Biochemist: What are the two proteins, and how does the starting design sit?

The target, nuclear pore complex protein Nup50 from Trichuris: MFSGSLFPSVSARAVAEDKEEEDEEQGEDDAPPIVTPTILPEDGSIHDVRCKLYYMDDDKKYNDFGIGQLYVKPLTSGRVQLIIRADNSLGNLIFNVAIDQSTPITKAGKNGLSIVVVPNPPIKKASGDQPTVALLRVKTDVQLTELLDKIEEAKKEASCLRNLAKS

The starting minibinder: NDDDDDDDDDDEFDEAMNEKIFREIFDEMKYYILQIIKNDPDDIEEILRYINIAKYVLPDDMFREFLSEVLRLLAAAQ

Folding the sequences together gives this model.
């Protein structure tokens, strides 16, 4: 059971015709707190686990970027989204990337996973838009095995979603 | 320091693990480039994308080794 501390990201943009109200204000002041405790932290996520985030710096050393809850979410594009929300009341995103079958991923020790990504949010490197090694550590080797299995499951599901969206 | 060290959280990123990670990234990208050369050799942009990853991710000597391997694979495909 999740206790969602996520703000609802309101409906996509299918707001075409049923809204001829005054345009966009920050007008949803009435809505969000009502069901916030019961909402899933991440819609469409098939797995979540607590993890620690590191990025490799220009000297090939790992720097600590925080701890939070990692979510694995298949996308209709056929890619898999990996996000980490920090352990705070705002649930700030400290990691938000999309991966596919060509993304280099490898085990790092018993309970770690390295992924080559372009950091998002950007980090303070000389070349912030460039590929970097991210390292995700979970608490146990069982959690790592399960995470890797769920990432593969998400890749299969994303493929399926892409095919359905094309129909 | 037996009491402290049982956690192995942040302190297990030693040089041997890094070397293994870099070598696995190297091998994985080389494998993908081989597949591009076999299946779609005109996709130069994707080969360049992997070279760019190697440039920013691998240590300098491994990056030079990677470039040498890619050039050999391209020459062998001629």
């Amino acid at each position: 059971m999740f206790s969602g501390s996520l703000f609802p990201s309101v409906s996509a943009r299918a707001v075409a015709e049923d809204k001829e109200e005054e345009d966009e204000e920050q007008g949803e002041d009435d809505a969000p707190p009502i069901v916030t405790p019961t909402i899933l932290p991440e819609d469409g996520s098939i797995h979540d686990v607590r993890c620690k985030l590191y990025y490799m710096d220009d000297d090939k050393k790992y720097n600590d970027f925080g701890i939070g809850q990692l979510y694995v979410k298949p996308l209709t594009s056929g890619r898999v989204q990996l996000i980490i929300r920090a352990d705070n009341s705002l649930g700030n995103l400290i990691f938000n990337v999309a991966i596919d079958q060509s993304t280099p991923i490898t085990k790092a020790g018993k309970n770690g996973l390295s992924i080559v990504v372009v950091p998002n949010p950007p980090i303070k490197k000389a070349s912030g838009d460039q590929p970097t090694v991210a390292l995700l550590r979970v608490k146990t080797d069982v959690q790592l095995t399960e995470l890797l299995d769920k990432i593969e499951e998400a890749k299969k599901e994303a493929s399926c979603l892409r095919n359905l969206a094309k129909s | 320091n037996d009491d402290d060290d049982d956690d192995d959280d942040d302190d297990e990123f030693d040089e041997a693990m890094n070397e293994k990670i870099f070598r696995e990234i190297f091998d994985e990208m080389k494998y993908y480039i081989l597949q591009i050369i076999k299946n779609d050799p005109d996709d130069i942009e994707e080969i360049l994308r992997y070279i760019n990853i190697a440039k920013y991710v691998l240590p300098d000597d491994m990056f030079r080794e990677f470039l040498s391997e890619v050039l050999r694979l391209l020459a062998a495909a001629q």

Structural biologist: Every structure and change in binding here is predicted by computer, not measured. The binder lays two helices against the target's strands and neighboring loops. Its acidic leading loop pairs with target R137, and its F13 rests among target Y54, Y62, L135 and R137. The first helix runs past target A108, V116 and P104; the second covers target P131.

Biochemist: Is E28D+M29V+I53W an improvement or a regression?

Structural biologist: A large predicted regression. Binder E28 and M29 lie by target P104, and binder I53 against target P131. The variant has no reliable placement, so contacts cannot identify the culprit.

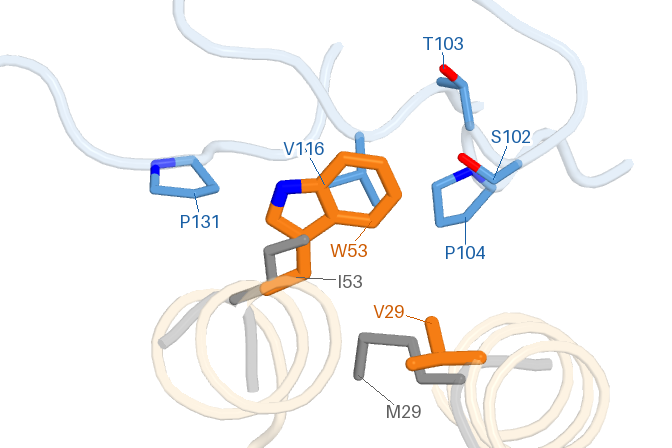
I53W and M29V near target P104, V116 and P131, with old side chains gray, new ones orange and target residues blue. In every panel, a dashed line is a polar contact in that particular model; some don't hold up in repeat predictions, and the text doesn't count them.

Biochemist: Say whether M17Q+E28A raises binding.

Structural biologist: It doesn't; predicted binding falls sharply. In the first helix, glutamine still reaches target A108, but alanine gives up target P104, and binder F13 loses target Y54. A polar amide may suit A108's methyl group poorly, though either substitution could be responsible.

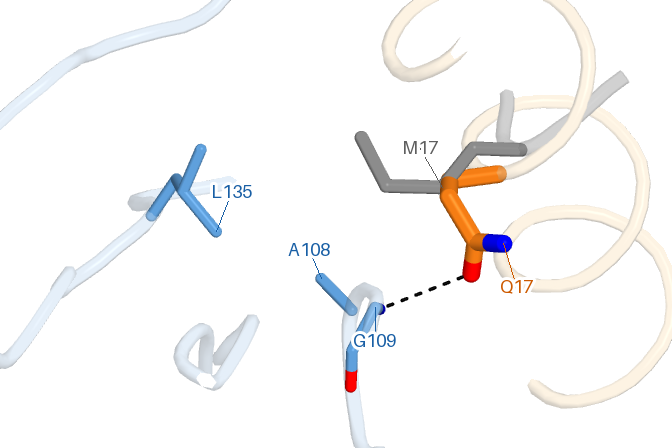
M17Q beside target A108, G109 and L135.

Biochemist: Does D11L+F22W+V57A strengthen the hold?

Structural biologist: No, it is modelled as much weaker. Leucine gains target Y54 and R137, and tryptophan keeps target M56 and K60. But alanine, in the second helix, trades target P131, T132 and V133 for V116, and its backbone hydrogen bond to target K60 goes. Valine's branches may help seat that helix.

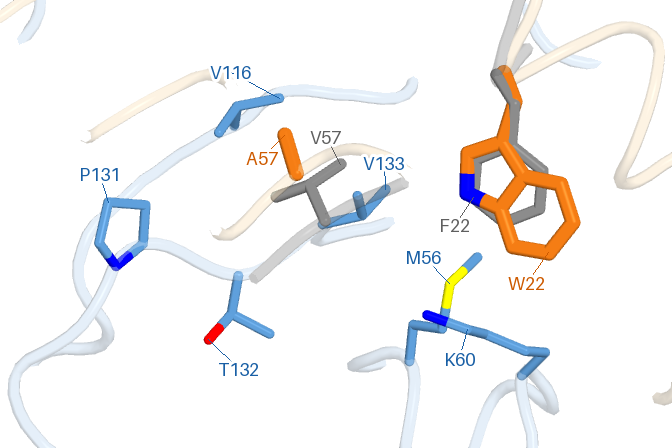
V57A and F22W among target M56, K60, P131 and V133.

Biochemist: True or false: F13W+F22H+I53F binds less tightly than the incumbent.

Structural biologist: False; predicted binding is roughly equal, in a shifted pose. Tryptophan keeps F13's partners and adds a hydrogen bond to target Y62's backbone. Histidine bonds to target K60's backbone, and phenylalanine moves from target P131 to P104, I105, T106 and V116. Lost contacts with target A108 may offset the gains.

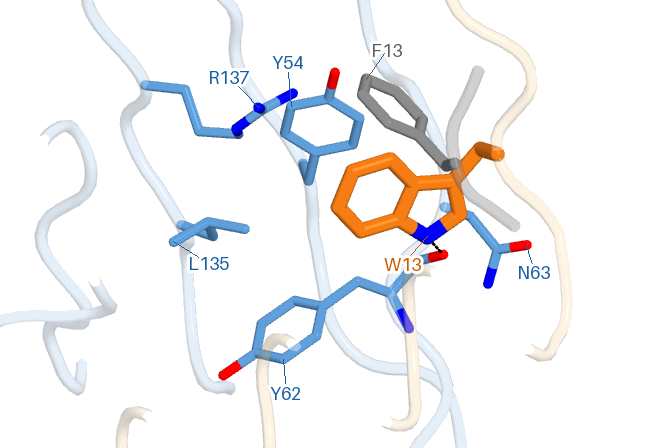
F13W by target Y54, Y62, L135 and R137, with the old binder overlaid on the new pose.

Biochemist: Claim: N18M+I25V+Y56E and the incumbent bind about equally.

Structural biologist: False; the variant is predicted to bind far worse. Methionine gains a closer contact with target Y62, but the shorter valine only grazes target V116. Glutamate retains only target Q130, losing S127, P131 and the K60 backbone bond. Thinner nonpolar packing under both helices is a plausible cause.

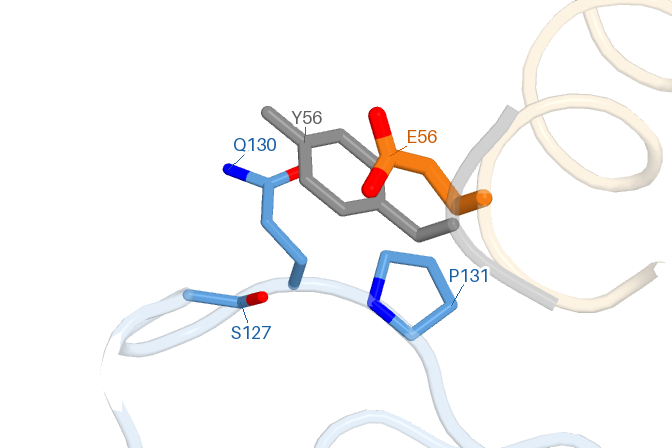
Y56E beside target S127, Q130 and P131.

Biochemist: What is the expected affinity change for D9E+F13S?

Structural biologist: A large predicted decrease. The pose shifts and both loop positions disengage, losing the salt bridge to target R137 and the ring's contacts around target Y54 and Y62. Serine is probably too small and polar for that aromatic patch.

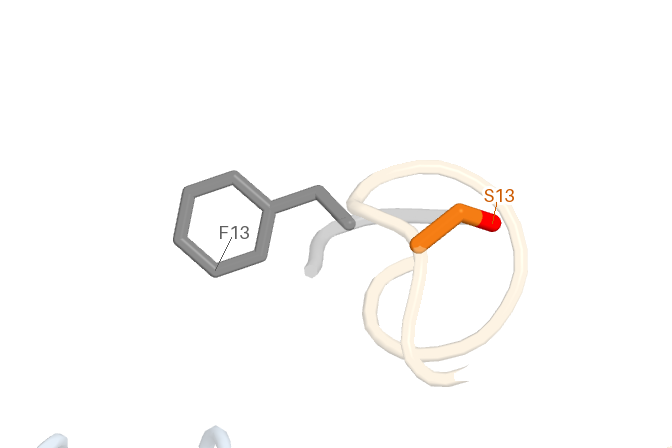
F13S, with the old binder overlaid on the new pose and no target residue close enough to draw.

Biochemist: Is F13M+Y32N+R49Y+Y50F a step forward or back?

Structural biologist: Back, in the prediction. Methionine makes no lasting contact where the ring sat. The binder's hydrogen bonds from positions 49 and 50 to target S102 disappear, although asparagine makes one. Position 13 may need a flat ring rather than just a hydrophobic chain, but the accompanying substitutions blur that.

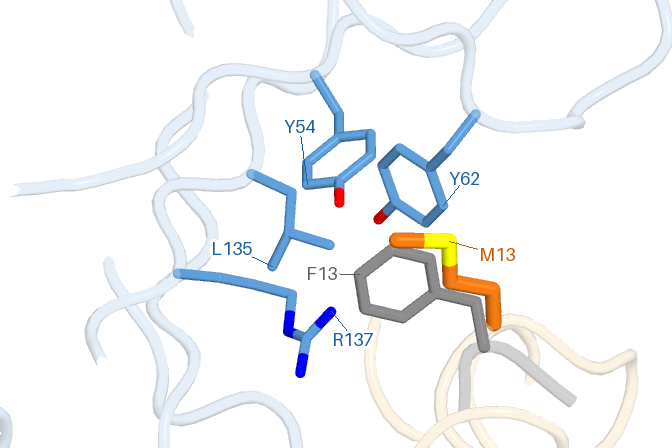
F13M near target Y54, Y62, L135 and R137.

Biochemist: Say whether M17N+Y50S+Y56Q+P59I improves binding.

Structural biologist: It doesn't; modelled binding is far lower, in a different pose. Asparagine leaves target A108, serine leaves S102, glutamine ends up at V116, and isoleucine leans on K60. Replacing large side chains with smaller polar ones probably strips away too much packing.

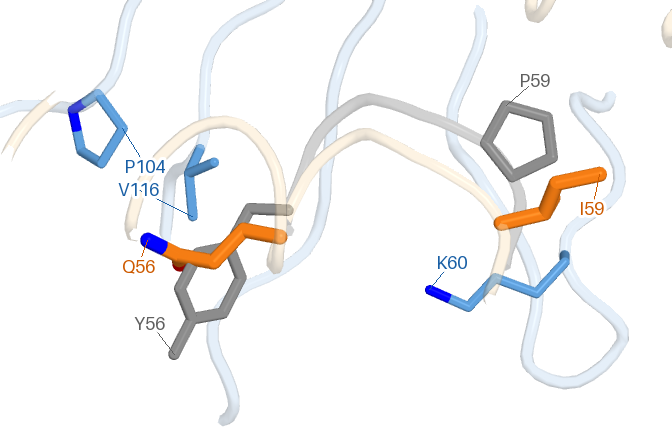
Y56Q and P59I near target K60, P104 and V116, with the old binder overlaid on the new pose.

Biochemist: Does D8Y+I25K+E28D tighten the grip?

Structural biologist: No, the predicted grip is much weaker, and no trustworthy pose emerges. Binder D8 has no stable partner to lose. Lysine would put a charge against hydrophobic target V116, and aspartate shortens the reach toward target P104; either could hurt.

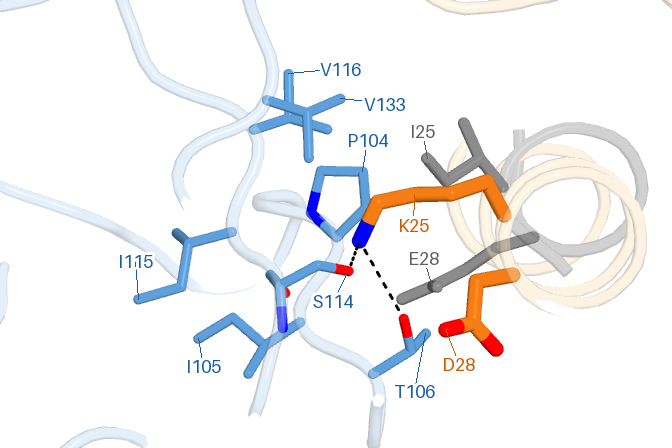
I25K and E28D near target P104, T106 and V116.

Biochemist: True or false: D5Y+N18A+F22L binds less tightly.

Structural biologist: False; it is predicted to bind more tightly and becomes the incumbent. Binder D5 has no steady partner, whereas tyrosine lies against target R50, C51, K52, I67, V138 and K139, with hydrogen bonds to the backbone of R50, R137 and K139. Alanine stays peripheral, and leucine preserves the contacts with target M56 and K60. A new loop anchor is the likely explanation, though tyrosine isn't tested alone.

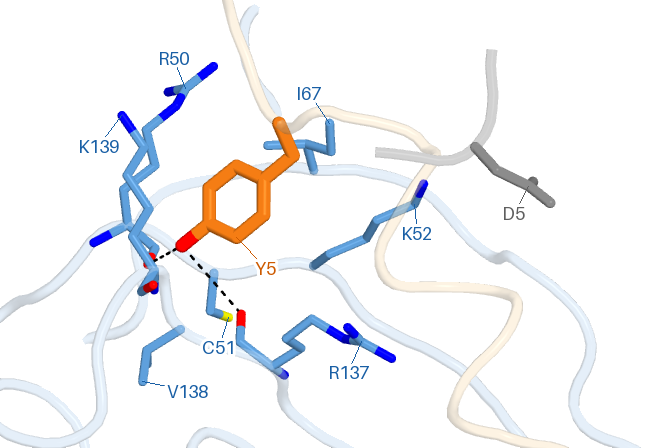
D5Y among target R50, K52, V138 and K139, with the old binder overlaid on the new pose.

Biochemist: Claim: L22M+E24D+R49K+L58V matches the incumbent.

Structural biologist: False; computed binding is worse. Lysine adds a salt bridge to target D100, but methionine and valine both lose target K60, and aspartate touches target T106 without the former hydrogen bond. Binder F13 also leaves target Y62. Those scattered losses seem to outweigh the new charge pair.

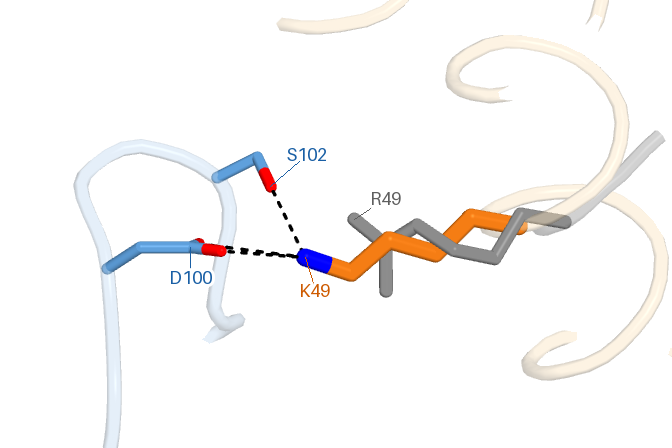
R49K beside target D100 and S102.

Biochemist: What affinity change is expected from D9E+I53T?

Structural biologist: None to speak of in the model, so the incumbent stays. Glutamate still touches target R137 without the salt bridge or backbone bond, and threonine keeps target P131. That bridge looks dispensable, which points toward F13S in the earlier D9E+F13S loss, although the background differs.

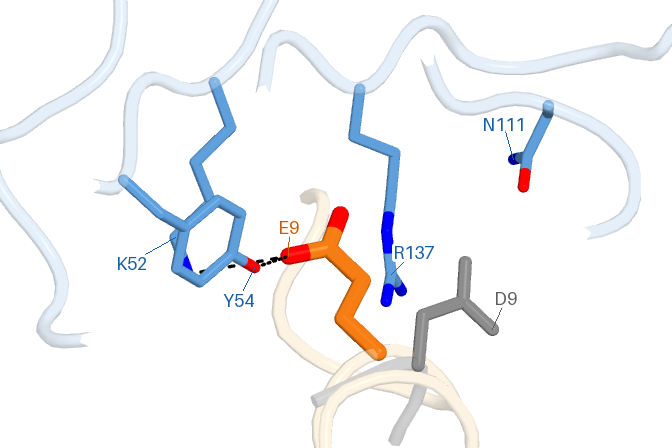
D9E near target K52, Y54, N111 and R137.

Biochemist: Is E12R+E15Y+I21S better or worse?

Structural biologist: Neither; it is predicted to perform on par. Arginine finds no partner, tyrosine rests against target K61, and serine swaps packing with target Y62 and A108 for hydrogen bonds to Y62 and S114. Binder Y5 sheds some contacts, so gains and losses may cancel.

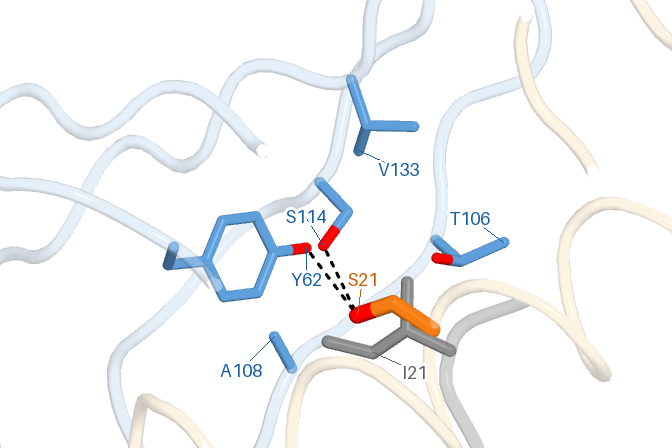
I21S near target Y62, A108 and S114.

Biochemist: Say whether Y50L+Y56A raises binding.

Structural biologist: It doesn't; modelled binding is flat. Leucine only brushes target S102, losing the hydrogen bond, and alanine keeps target P131 but not S127 or Q130. Neither second-helix tyrosine appears essential in this background.

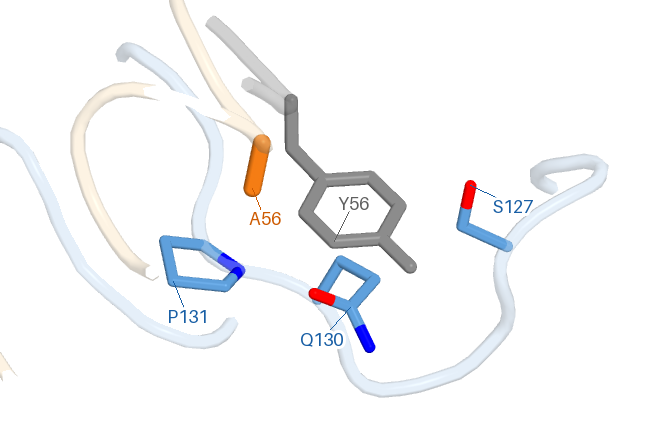
Y56A beside target S127, Q130 and P131.

Biochemist: Does D10Y+E24V+L58V strengthen binding?

Structural biologist: No, predicted binding gets much weaker. In the incumbent, binder D10 forms a salt bridge with target K52 and a hydrogen bond with Y54; tyrosine loses both and merely skims target R137. The valines give up the target T106 hydrogen bond and a slight K60 contact. The loop may need that acid, but no substitution is isolated.

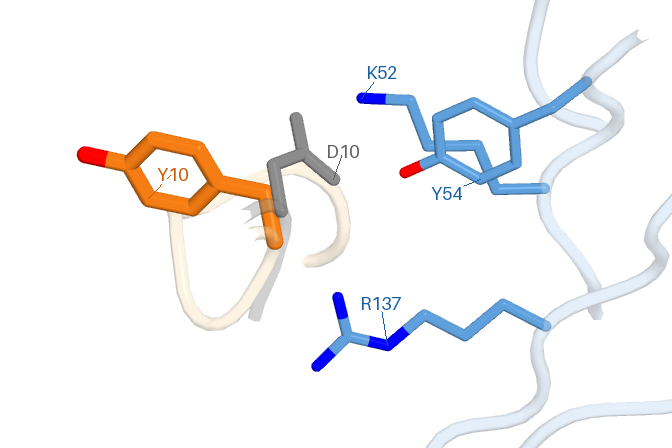
D10Y near target K52, Y54 and R137.

Biochemist: True or false: D9L+M17F+I21V+Y32L loosens the hold.

Structural biologist: False; the predicted hold is tighter, making this the incumbent. Phenylalanine moves from target G109 onto Y62 and A108, while the smaller valine yields Y62 and keeps A108. Binder L9 still touches target R137, and L32 settles against target P104. Better nonpolar packing plausibly outweighs the lost polar bonds.

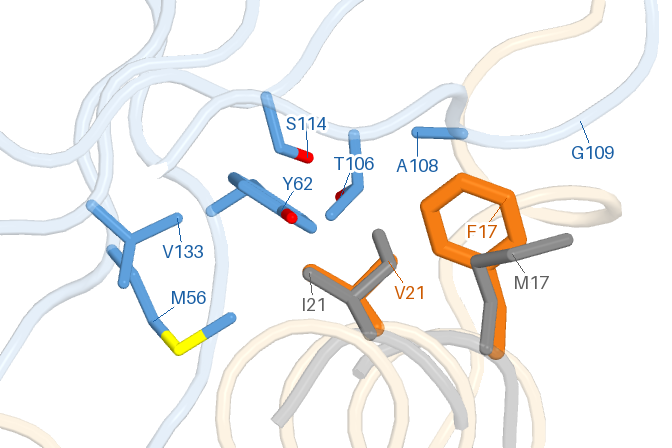
I21V and M17F among target M56, Y62, A108 and G109.

Biochemist: Claim: E12P+E24D and the incumbent bind about equally.

Structural biologist: False; the variant is predicted to bind better and is carried forward. Binder E12 has no lasting contact, whereas proline nestles against target Y54, Y62 and R137. Aspartate keeps target T106, and binder F17 takes over target L135 from F13. Proline suits aromatic faces and may stiffen the loop, making it the likelier contributor.

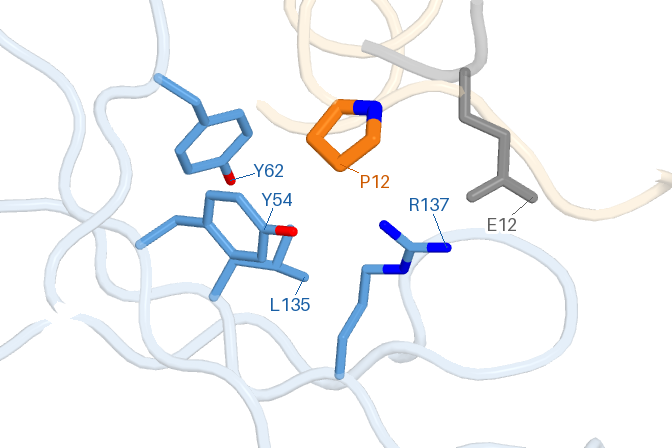
E12P by target Y54, Y62 and R137, with the old binder overlaid on the new pose.

Biochemist: Which design is best overall?

Structural biologist: That last variant, which combines D5Y+N18A+F22L, D9L+M17F+I21V+Y32L and E12P+E24D. It is predicted to bind far better than the start, with a confidently modelled interface.

Its sequence: NDDDYDDDLDDPFDEAFAEKVLRDIFDEMKYLILQIIKNDPDDIEEILRYINIAKYVLPDDMFREFLSEVLRLLAAAQ

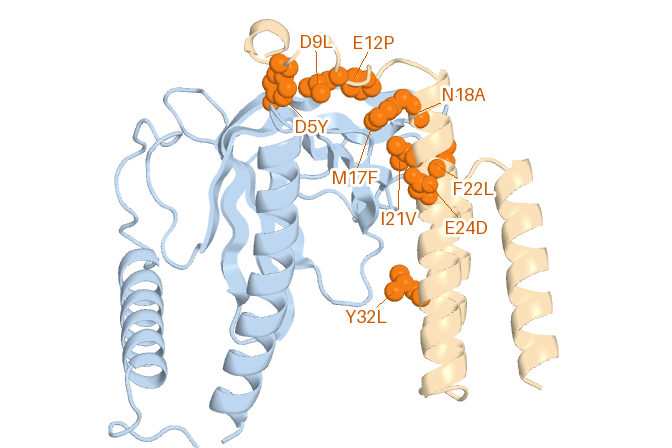
The final complex, with the target pale blue, the binder pale orange and side chains that differ from the start as orange spheres.

Biochemist: What does this target want from a binder?

Structural biologist: The predictions favor broad, mostly nonpolar coverage, with the caveat that substitutions always come in groups. Target Y54, Y62 and L135 suit a cluster of rings: proline at binder position 12 and aromatics at 13 and 17. Tyrosine at 5 extends the interface to target K52, V138 and K139, and aspartate at 10 supplies polar contacts nearby.

Along the helices, they favor binder V21 and L22 against target M56, I25 and V57 against target V133, and E28, M29 and L32 around target P104. Binder positions 9, 50, 53 and 56 tolerate some variety.

Avoid losing the ring at binder position 13, putting polar amides at 17, shrinking or charging 25, shortening 28, 57 or 58, or replacing the acid at 10. Each appears only in variants predicted to bind worse.